The target is a phage gp6-like head-tail connector protein.

Target sequence: MDIIALALPLVKARLNRLAGDTTLDGYLESRLRGVQQEMERTGIVLNAESPDDLMLLVDLTVWEYGNRDKAAGVPDWLRLRRRERWLHREEGTP

Starting nanobody, numbered sequentially along the chain: QVQLQESGGGLVQAGGSLRLSCAASGSTLRLETAGWYRQAPGKQREFVAISYGDVTLYAGSVKGRFTISRDNAKNTVYLQMNSLEPEDTAVYYCNVMLYKKSYWGQGTQVTVSA

Every structure and binding outcome here is a computed prediction, and none has been measured.

We begin with Tyr52Phe/Val55Ala/Tyr58Gly, all in the nanobody's CDR2, and predicted binding is greatly reduced. In the starting design, Tyr52 lies against the target's Leu10, Ala13 and Arg14 and hydrogen-bonds to that arginine. The binder's Val55 touches the same alanine, while Tyr58 has no consistent partner. Phenylalanine lacks the tyrosine's hydroxyl, and the other substitutions remove bulk. The mutant cannot be placed reliably on the target, so we cannot say which loss matters. The starting design remains the incumbent, the best so far, on which each new mutant is built.

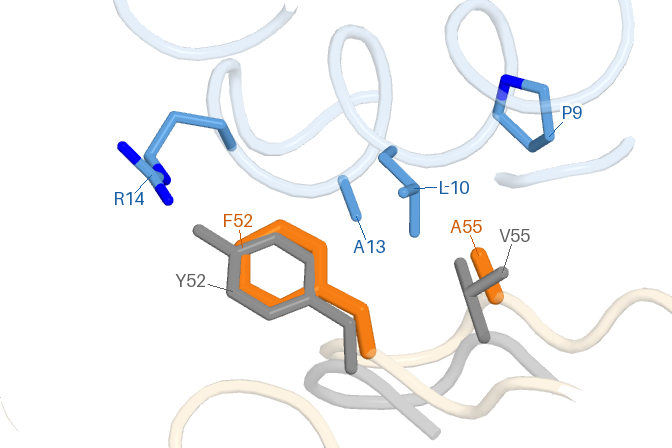
Tyr52Phe and Val55Ala near the target's Pro9, Leu10, Ala13 and Arg14, with old side chains in gray, new ones in orange and target residues in blue. The close-ups each come from a single predicted structure, whose polar contacts are dashed; the text follows the consensus of the predictions, so the two can differ.

Gly53Leu/Met97His/Lys100Val is predicted to bind more tightly. Where glycine offered no side chain, Leu53 in CDR2 now covers the target's Ala13 and Arg14, and neighboring Tyr52 trades the target's Ala13 for its Met55. In CDR3, His97 keeps the methionine's contact with target Met55 and adds a hydrogen bond to target Asp52. Position 100 shifts from the target's Trp77 to its Arg81, beside which valine avoids the lysine's positive charge. Any of these could contribute, and all three are carried into the new incumbent.

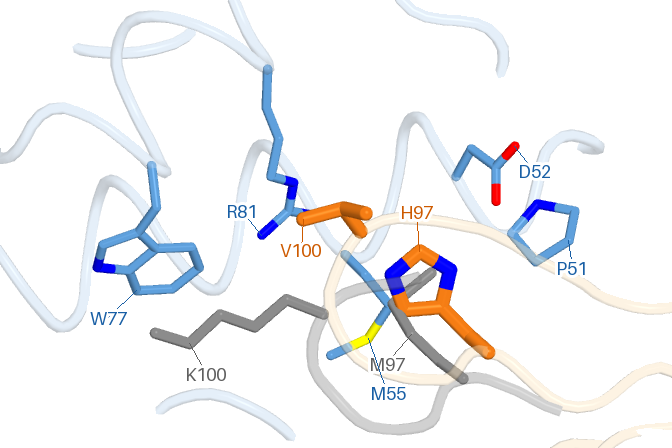
Met97His and Lys100Val with the target's Pro51, Asp52, Met55, Trp77 and Arg81.

Next comes Leu57Trp/Val100Thr/Ser102Leu, which ranks far lower. The binder's Leu57, in CDR2, rests on a greasy helical patch formed by the target's Leu6, Pro9 and Leu10, where tryptophan may be too large. In CDR3, threonine makes the contact with target Arg81 more polar, and leucine cannot reproduce Ser102's side-chain hydrogen bond to target Asp52. No dependable bound structure emerges to test these ideas.

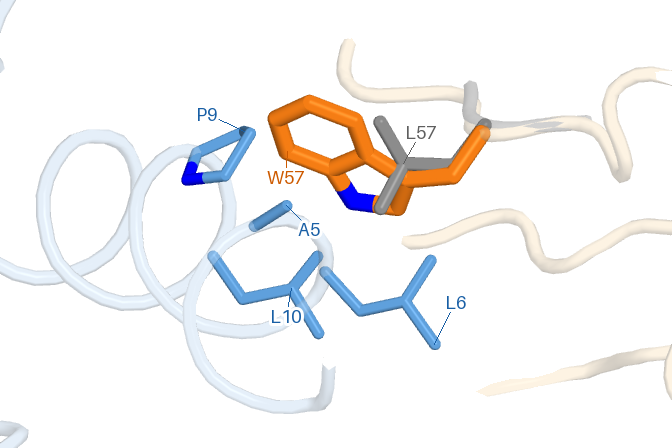
Leu57Trp, laid onto the earlier design's pose, beside the target's Ala5, Leu6, Pro9 and Leu10.

Ile50Gln/Leu57Phe/Ser102Gly is predicted to be very harmful. Glutamine replaces a CDR2 isoleucine that only grazes the target's Leu54. Phenylalanine brings a rigid ring to the patch under the binder's Leu57, and glycine removes the hydroxyl that serine offers to target Asp52. The mutant's placement is again uncertain, and the blame cannot be divided.

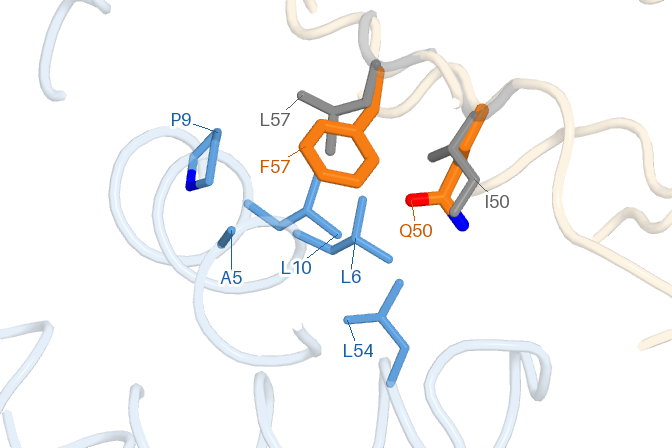
Leu57Phe and Ile50Gln, laid onto the earlier design's pose, with the target's Ala5, Leu6, Pro9, Leu10 and Leu54.

With Tyr52Trp/Leu53Ile, predicted binding falls sharply. Tryptophan keeps the tyrosine's packing against the target's Leu10, Arg14 and Met55 and even reaches its Val58, but the hydrogen bond to Arg14 disappears. Isoleucine holds on to target Ala13 and lets go of Arg14. Both substitutions loosen the grip on that arginine, and the extra aromatic surface apparently does not compensate.

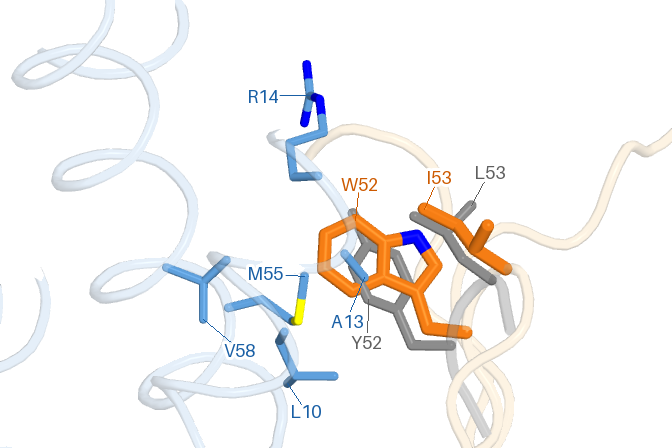
Tyr52Trp and Leu53Ile against the target's Leu10, Ala13, Arg14, Met55 and Val58.

Val55Met/Leu57Glu also ranks far below the incumbent. The binder's Val55 by now only skims the target's Pro9, Leu10 and Ala13, and methionine is a longer chain to accommodate there. Glutamate puts a charge where leucine covered the target's Leu6, Pro9 and Leu10. Burying a carboxylate against hydrocarbon is costly, which makes it the likelier culprit, although the mutant yields no trustworthy pose.

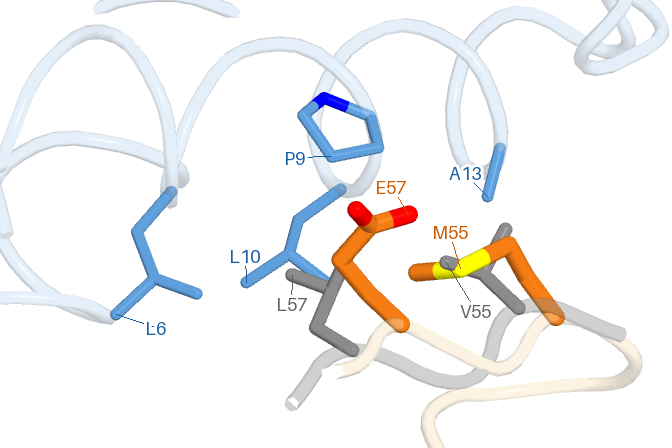
Leu57Glu and Val55Met near the target's Leu6, Pro9, Leu10 and Ala13.

Val100Gln, on its own, leaves predicted binding essentially unchanged. The longer glutamine touches the target's Trp77 as well as its Arg81, while the binder's His97 loses its packing against target Asp52. This CDR3 position seems able to accept either a small hydrophobic side chain or a neutral polar one. With nothing gained, valine stays.

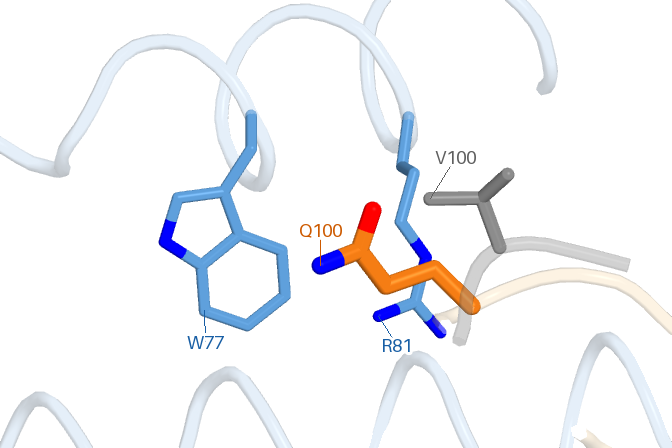
Val100Gln beside the target's Trp77 and Arg81.

Tyr52Val/His97Gln is predicted to weaken binding. Valine still meets the target's Leu10 and Met55, but it loses both the packing and the hydrogen bond to Arg14. Glutamine stays on target Met55 and gives up target Asp52, and the binder's Leu53 slips off target Ala13. The interface thins in both loops, so either substitution could be responsible.

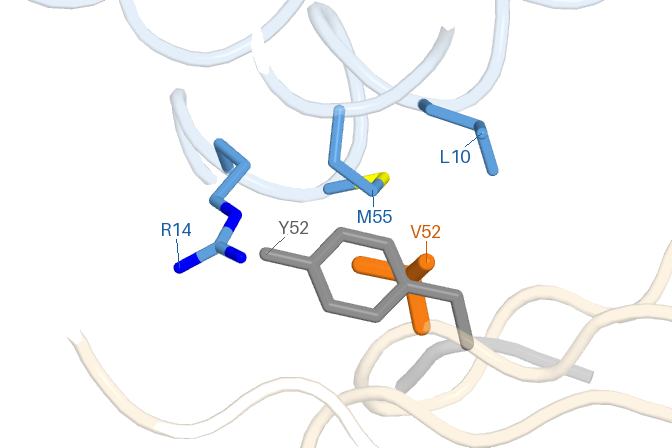
Tyr52Val with the target's Leu10, Arg14 and Met55.

For Thr33Asp/Leu53Gln, the prediction is much weaker binding. Thr33, in CDR1, sits against the target's Met55, a poor partner for a charged aspartate. Glutamine puts an amide where leucine covered the target's Ala13 and Arg14. Both make packing contacts more polar, a plausible cause, though no convincing complex is found for this mutant.

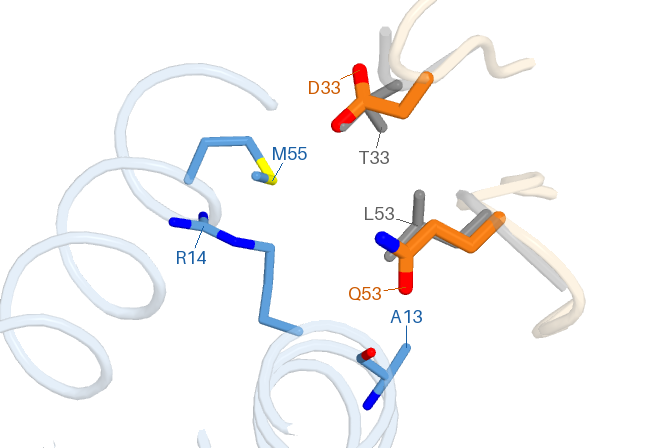
Leu53Gln and Thr33Asp, laid onto the earlier design's pose, near the target's Ala13, Arg14 and Met55.

Leu53Phe alone is predicted to be harmless, though no improvement. The ring lies on the target's Ala13 and Arg14 just as leucine does. An arginine has a hydrocarbon stem as well as a charged tip, and either hydrophobic side chain can plausibly rest along it. The incumbent keeps its leucine.

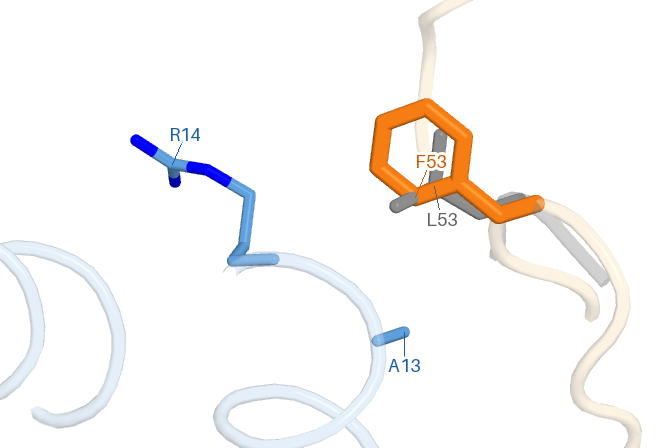
Leu53Phe against the target's Ala13 and Arg14.

Now take Tyr52Arg/Leu53Lys/Asp54Asn, which ranks much lower. The new arginine retains the tyrosine's packing and forms a salt bridge with target Asp59, but it replaces the hydrogen bond to target Arg14 with a close approach of like charges. Lysine leaves the target's Ala13 and Arg14 to hydrogen-bond with its Asn16, and asparagine loses the aspartate's faint touch on Ala13. The binder's Phe47, His97 and Val100 shed contacts too. A more positive CDR2 seems badly matched to Arg14, even with a salt bridge on offer.

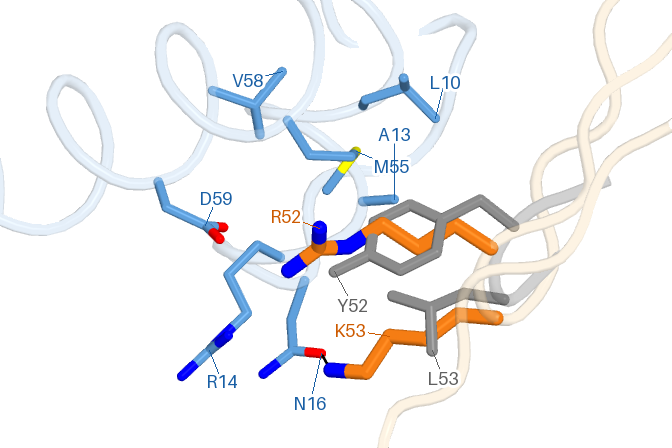
Tyr52Arg and Leu53Lys among the target's Leu10, Ala13, Arg14, Asn16, Met55, Val58 and Asp59.

His97Met restores the original residue, and predicted binding is improved. Methionine gives up the histidine's hydrogen bond and packing with target Asp52 and keeps only target Met55, while the binder's Val55 settles against target Leu10. Perhaps a flexible nonpolar chain suits the target's methionine better, and the hydrogen bond did not repay the cost of stripping water from its partners. This mutant becomes the incumbent. It also shows that the earlier gain needs only Gly53Leu and Lys100Val, though it does not separate the two.

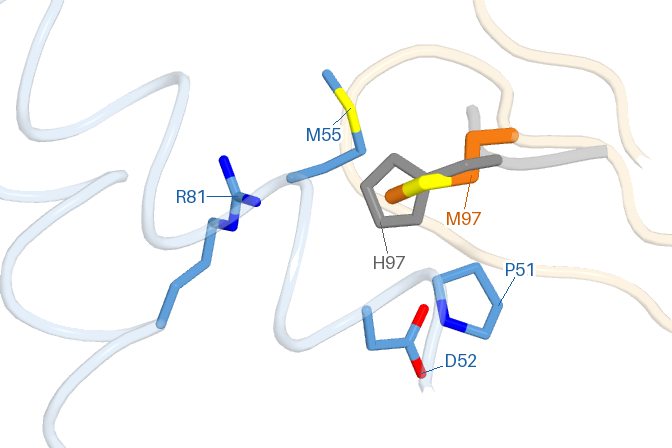
His97Met with the target's Pro51, Asp52, Met55 and Arg81.

Leu57Tyr/Val100Thr/Ser102Arg is predicted to weaken binding severely. Another aromatic ring replaces the leucine on the target's Leu6, Pro9 and Leu10, and threonine replaces a valine that in this incumbent touches the target's Trp77 and Arg81. Arginine could in principle pair with target Asp52, but it is far longer than the serine that bonds there. The modelling settles on no credible arrangement, so the cause stays open.

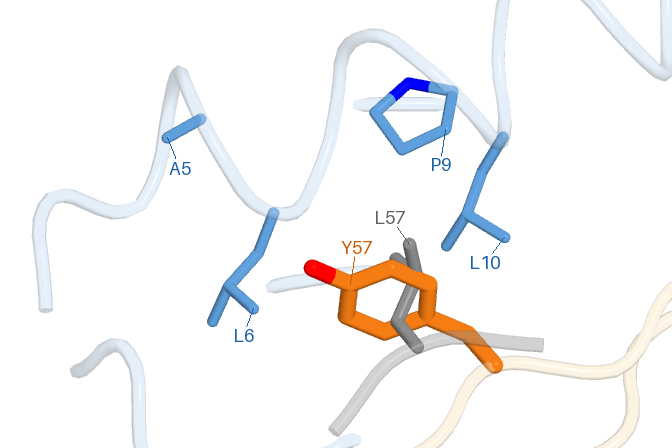
Leu57Tyr beside the target's Ala5, Leu6, Pro9 and Leu10.

Tyr52Met/Val55Ile/Tyr58Phe ranks far lower as well. Methionine packs against the same target residues as tyrosine, Leu10, Arg14 and Met55, but makes no hydrogen bond to the arginine. Isoleucine keeps target Ala13 and loses target Leu10, and phenylalanine drops a marginal contact with target Met1. These are mild changes in hydrophobic character, which suggests that packing alone is not enough at binder position 52, although that substitution is not isolated.

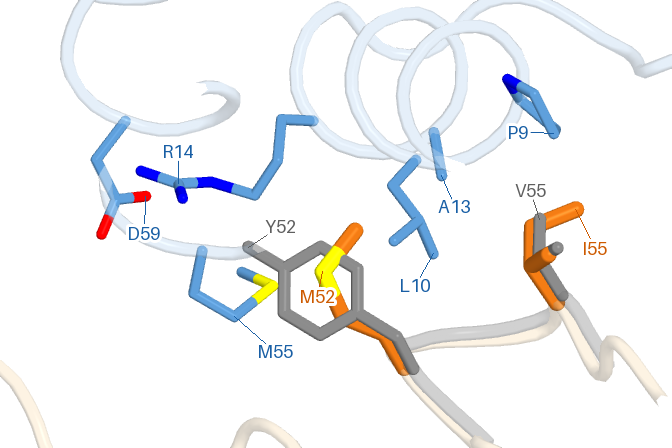
Tyr52Met and Val55Ile with the target's Pro9, Leu10, Ala13, Arg14, Met55 and Asp59.

Thr33Val/Leu57Ile/Ser102Asp greatly reduces predicted binding. Valine still touches the target's Met55, and isoleucine still covers its Leu6, Pro9 and Leu10. The conspicuous change is at binder position 102, where a hydrogen bond to target Asp52 gives way to two carboxylates close together. Elsewhere, the binder's Met97 picks up that aspartate and its Val55 loses target Leu10. Charge repulsion is the most natural explanation, though the other substitutions may share the cost.

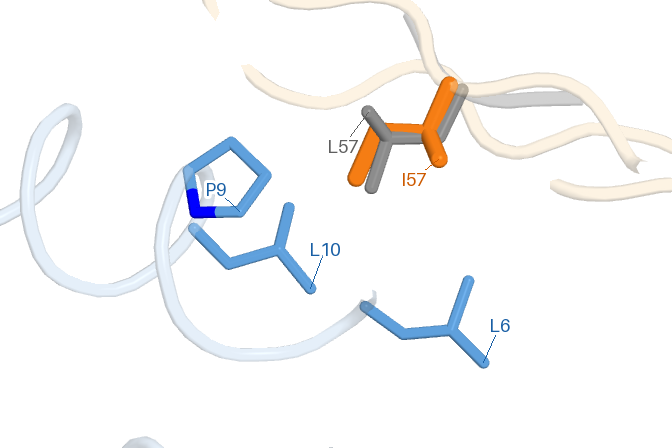
Leu57Ile against the target's Leu6, Pro9 and Leu10.

Tyr52Asp/Leu53Tyr/Asn95Val is predicted to bind far more weakly. The new aspartate makes a salt bridge with target Arg14, but of the tyrosine's packing it keeps only target Leu10. Tyr53 holds that arginine and loses target Ala13, while Val95 in CDR3 stays on target Pro51. New contacts appear, including a hydrogen bond from the binder's Thr33 to Arg14, but the binder's Val55 and Leu57 lose the target's Leu10 and Leu6, respectively. Complementary charge seems a poor exchange for so much hydrophobic contact.

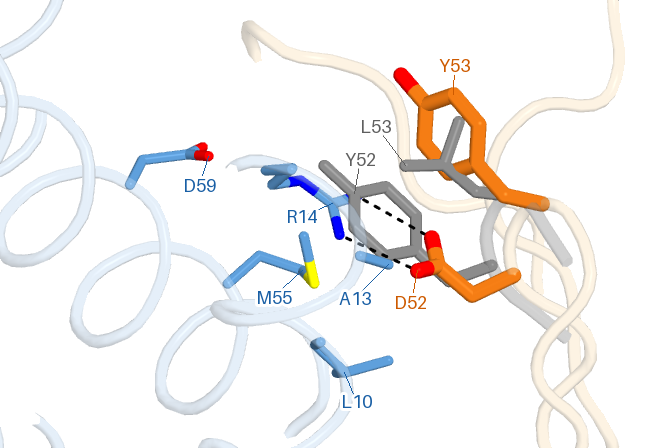
Tyr52Asp and Leu53Tyr near the target's Leu10, Ala13, Arg14, Met55 and Asp59.

With Leu57Val/Val100Pro/Ser102Asn, predicted binding is reduced. The shorter valine reaches the target's Pro9 but neither Leu6 nor Leu10, and proline comes away from the target's Trp77 and Arg81. Asparagine keeps the hydrogen bond to target Asp52 and packs against it. The binder's Tyr37, Ile50 and Met97 gain contacts and its Val55 loses one, but the gains apparently do not make up for the two uncovered patches.

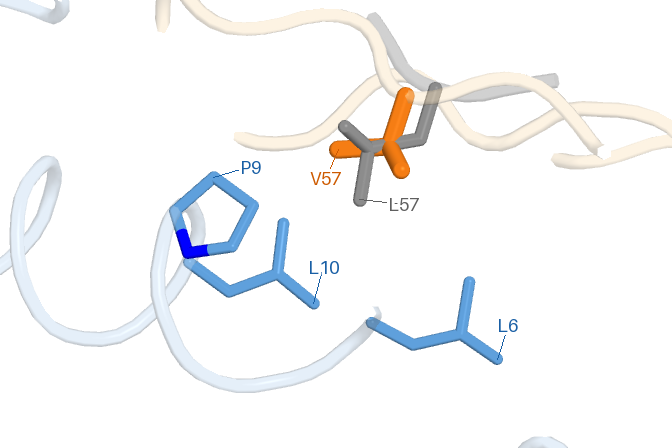
Leu57Val with the target's Leu6, Pro9 and Leu10.

Thr33Pro/Val55Ala is predicted to be helpful. Proline keeps the threonine's contact with target Met55, while alanine withdraws from the target's Leu10 and Ala13 until it only brushes them and Pro9. The contacts do not explain the gain. Proline may stiffen CDR1, or the smaller alanine may let CDR2 sit more comfortably, and both go forward into the new incumbent. Val55Ala was also in our first mutant, so a substitution in a losing combination can still belong in a winning one.

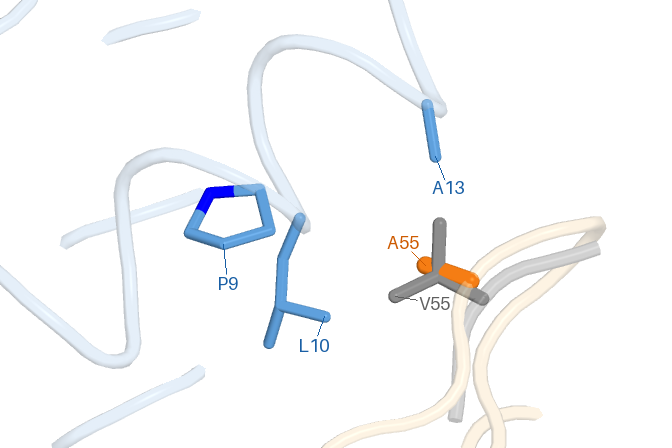
Val55Ala near the target's Pro9, Leu10 and Ala13.

Ser102Asn, this time alone, ranks lower. Both serine and asparagine hydrogen-bond to target Asp52, so the contacts offer no explanation. The compact hydroxyl may simply make that bond with better geometry. Asparagine may therefore have contributed to the earlier loss with Leu57Val/Val100Pro/Ser102Asn. The incumbent keeps its serine.

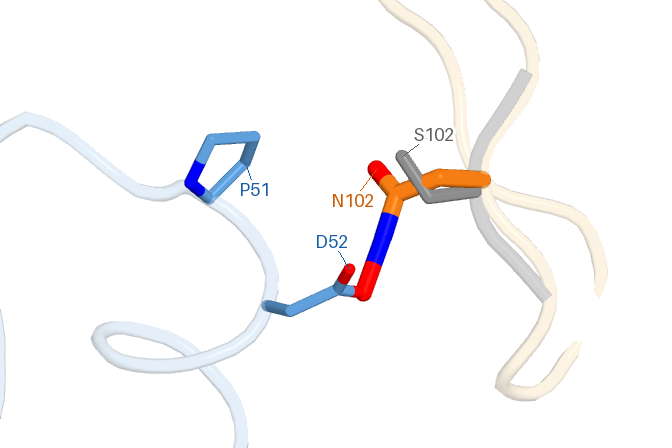
Ser102Asn beside the target's Pro51 and Asp52.

The best design overall is thus Thr33Pro/Gly53Leu/Val55Ala/Lys100Val, which ranks far above the starting nanobody and has a confidently predicted interface.

Its sequence is: QVQLQESGGGLVQAGGSLRLSCAASGSTLRLEPAGWYRQAPGKQREFVAISYLDATLYAGSVKGRFTISRDNAKNTVYLQMNSLEPEDTAVYYCNVMLYVKSYWGQGTQVTVSA

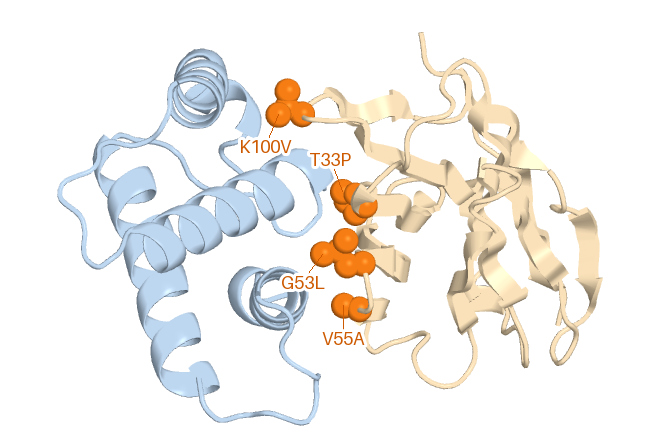
The whole final complex, with the target in pale blue, the binder in pale orange and the side chains that differ from the start as orange spheres.

So what does this target want? The predictions favor hydrophobic cover on its helices, held in place by a few hydrogen bonds. In the binder's CDR2, they favor tyrosine at 52, which both packs on the target's Leu10, Arg14 and Met55 and bonds to Arg14. They favor leucine or phenylalanine at 53, over target Ala13 and Arg14, and leucine at 57, on target Leu6, Pro9 and Leu10. Every mutant that replaced Tyr52 or Leu57 ranks lower, although each carried other substitutions too. Proline at binder position 33 and alanine at 55 are favored as a pair.

In CDR3, the predictions prefer methionine to histidine at 97, against target Met55, and a small hydroxyl at 102, facing target Asp52. Position 100, by the target's Trp77 and Arg81, accepts valine or glutamine. The binder's Asn95 and framework residues Tyr37 and Trp104 surround target Pro51, while framework Phe47 touches target Leu6 and makes a backbone hydrogen bond with target Glu49. Those framework residues were never varied, so their importance is inferred from the structure alone.

The predictions argue against like charges beside the target's Arg14 or Asp52, against aromatic or charged side chains at binder position 57, and against giving up hydrophobic packing merely to gain a salt bridge or hydrogen bond.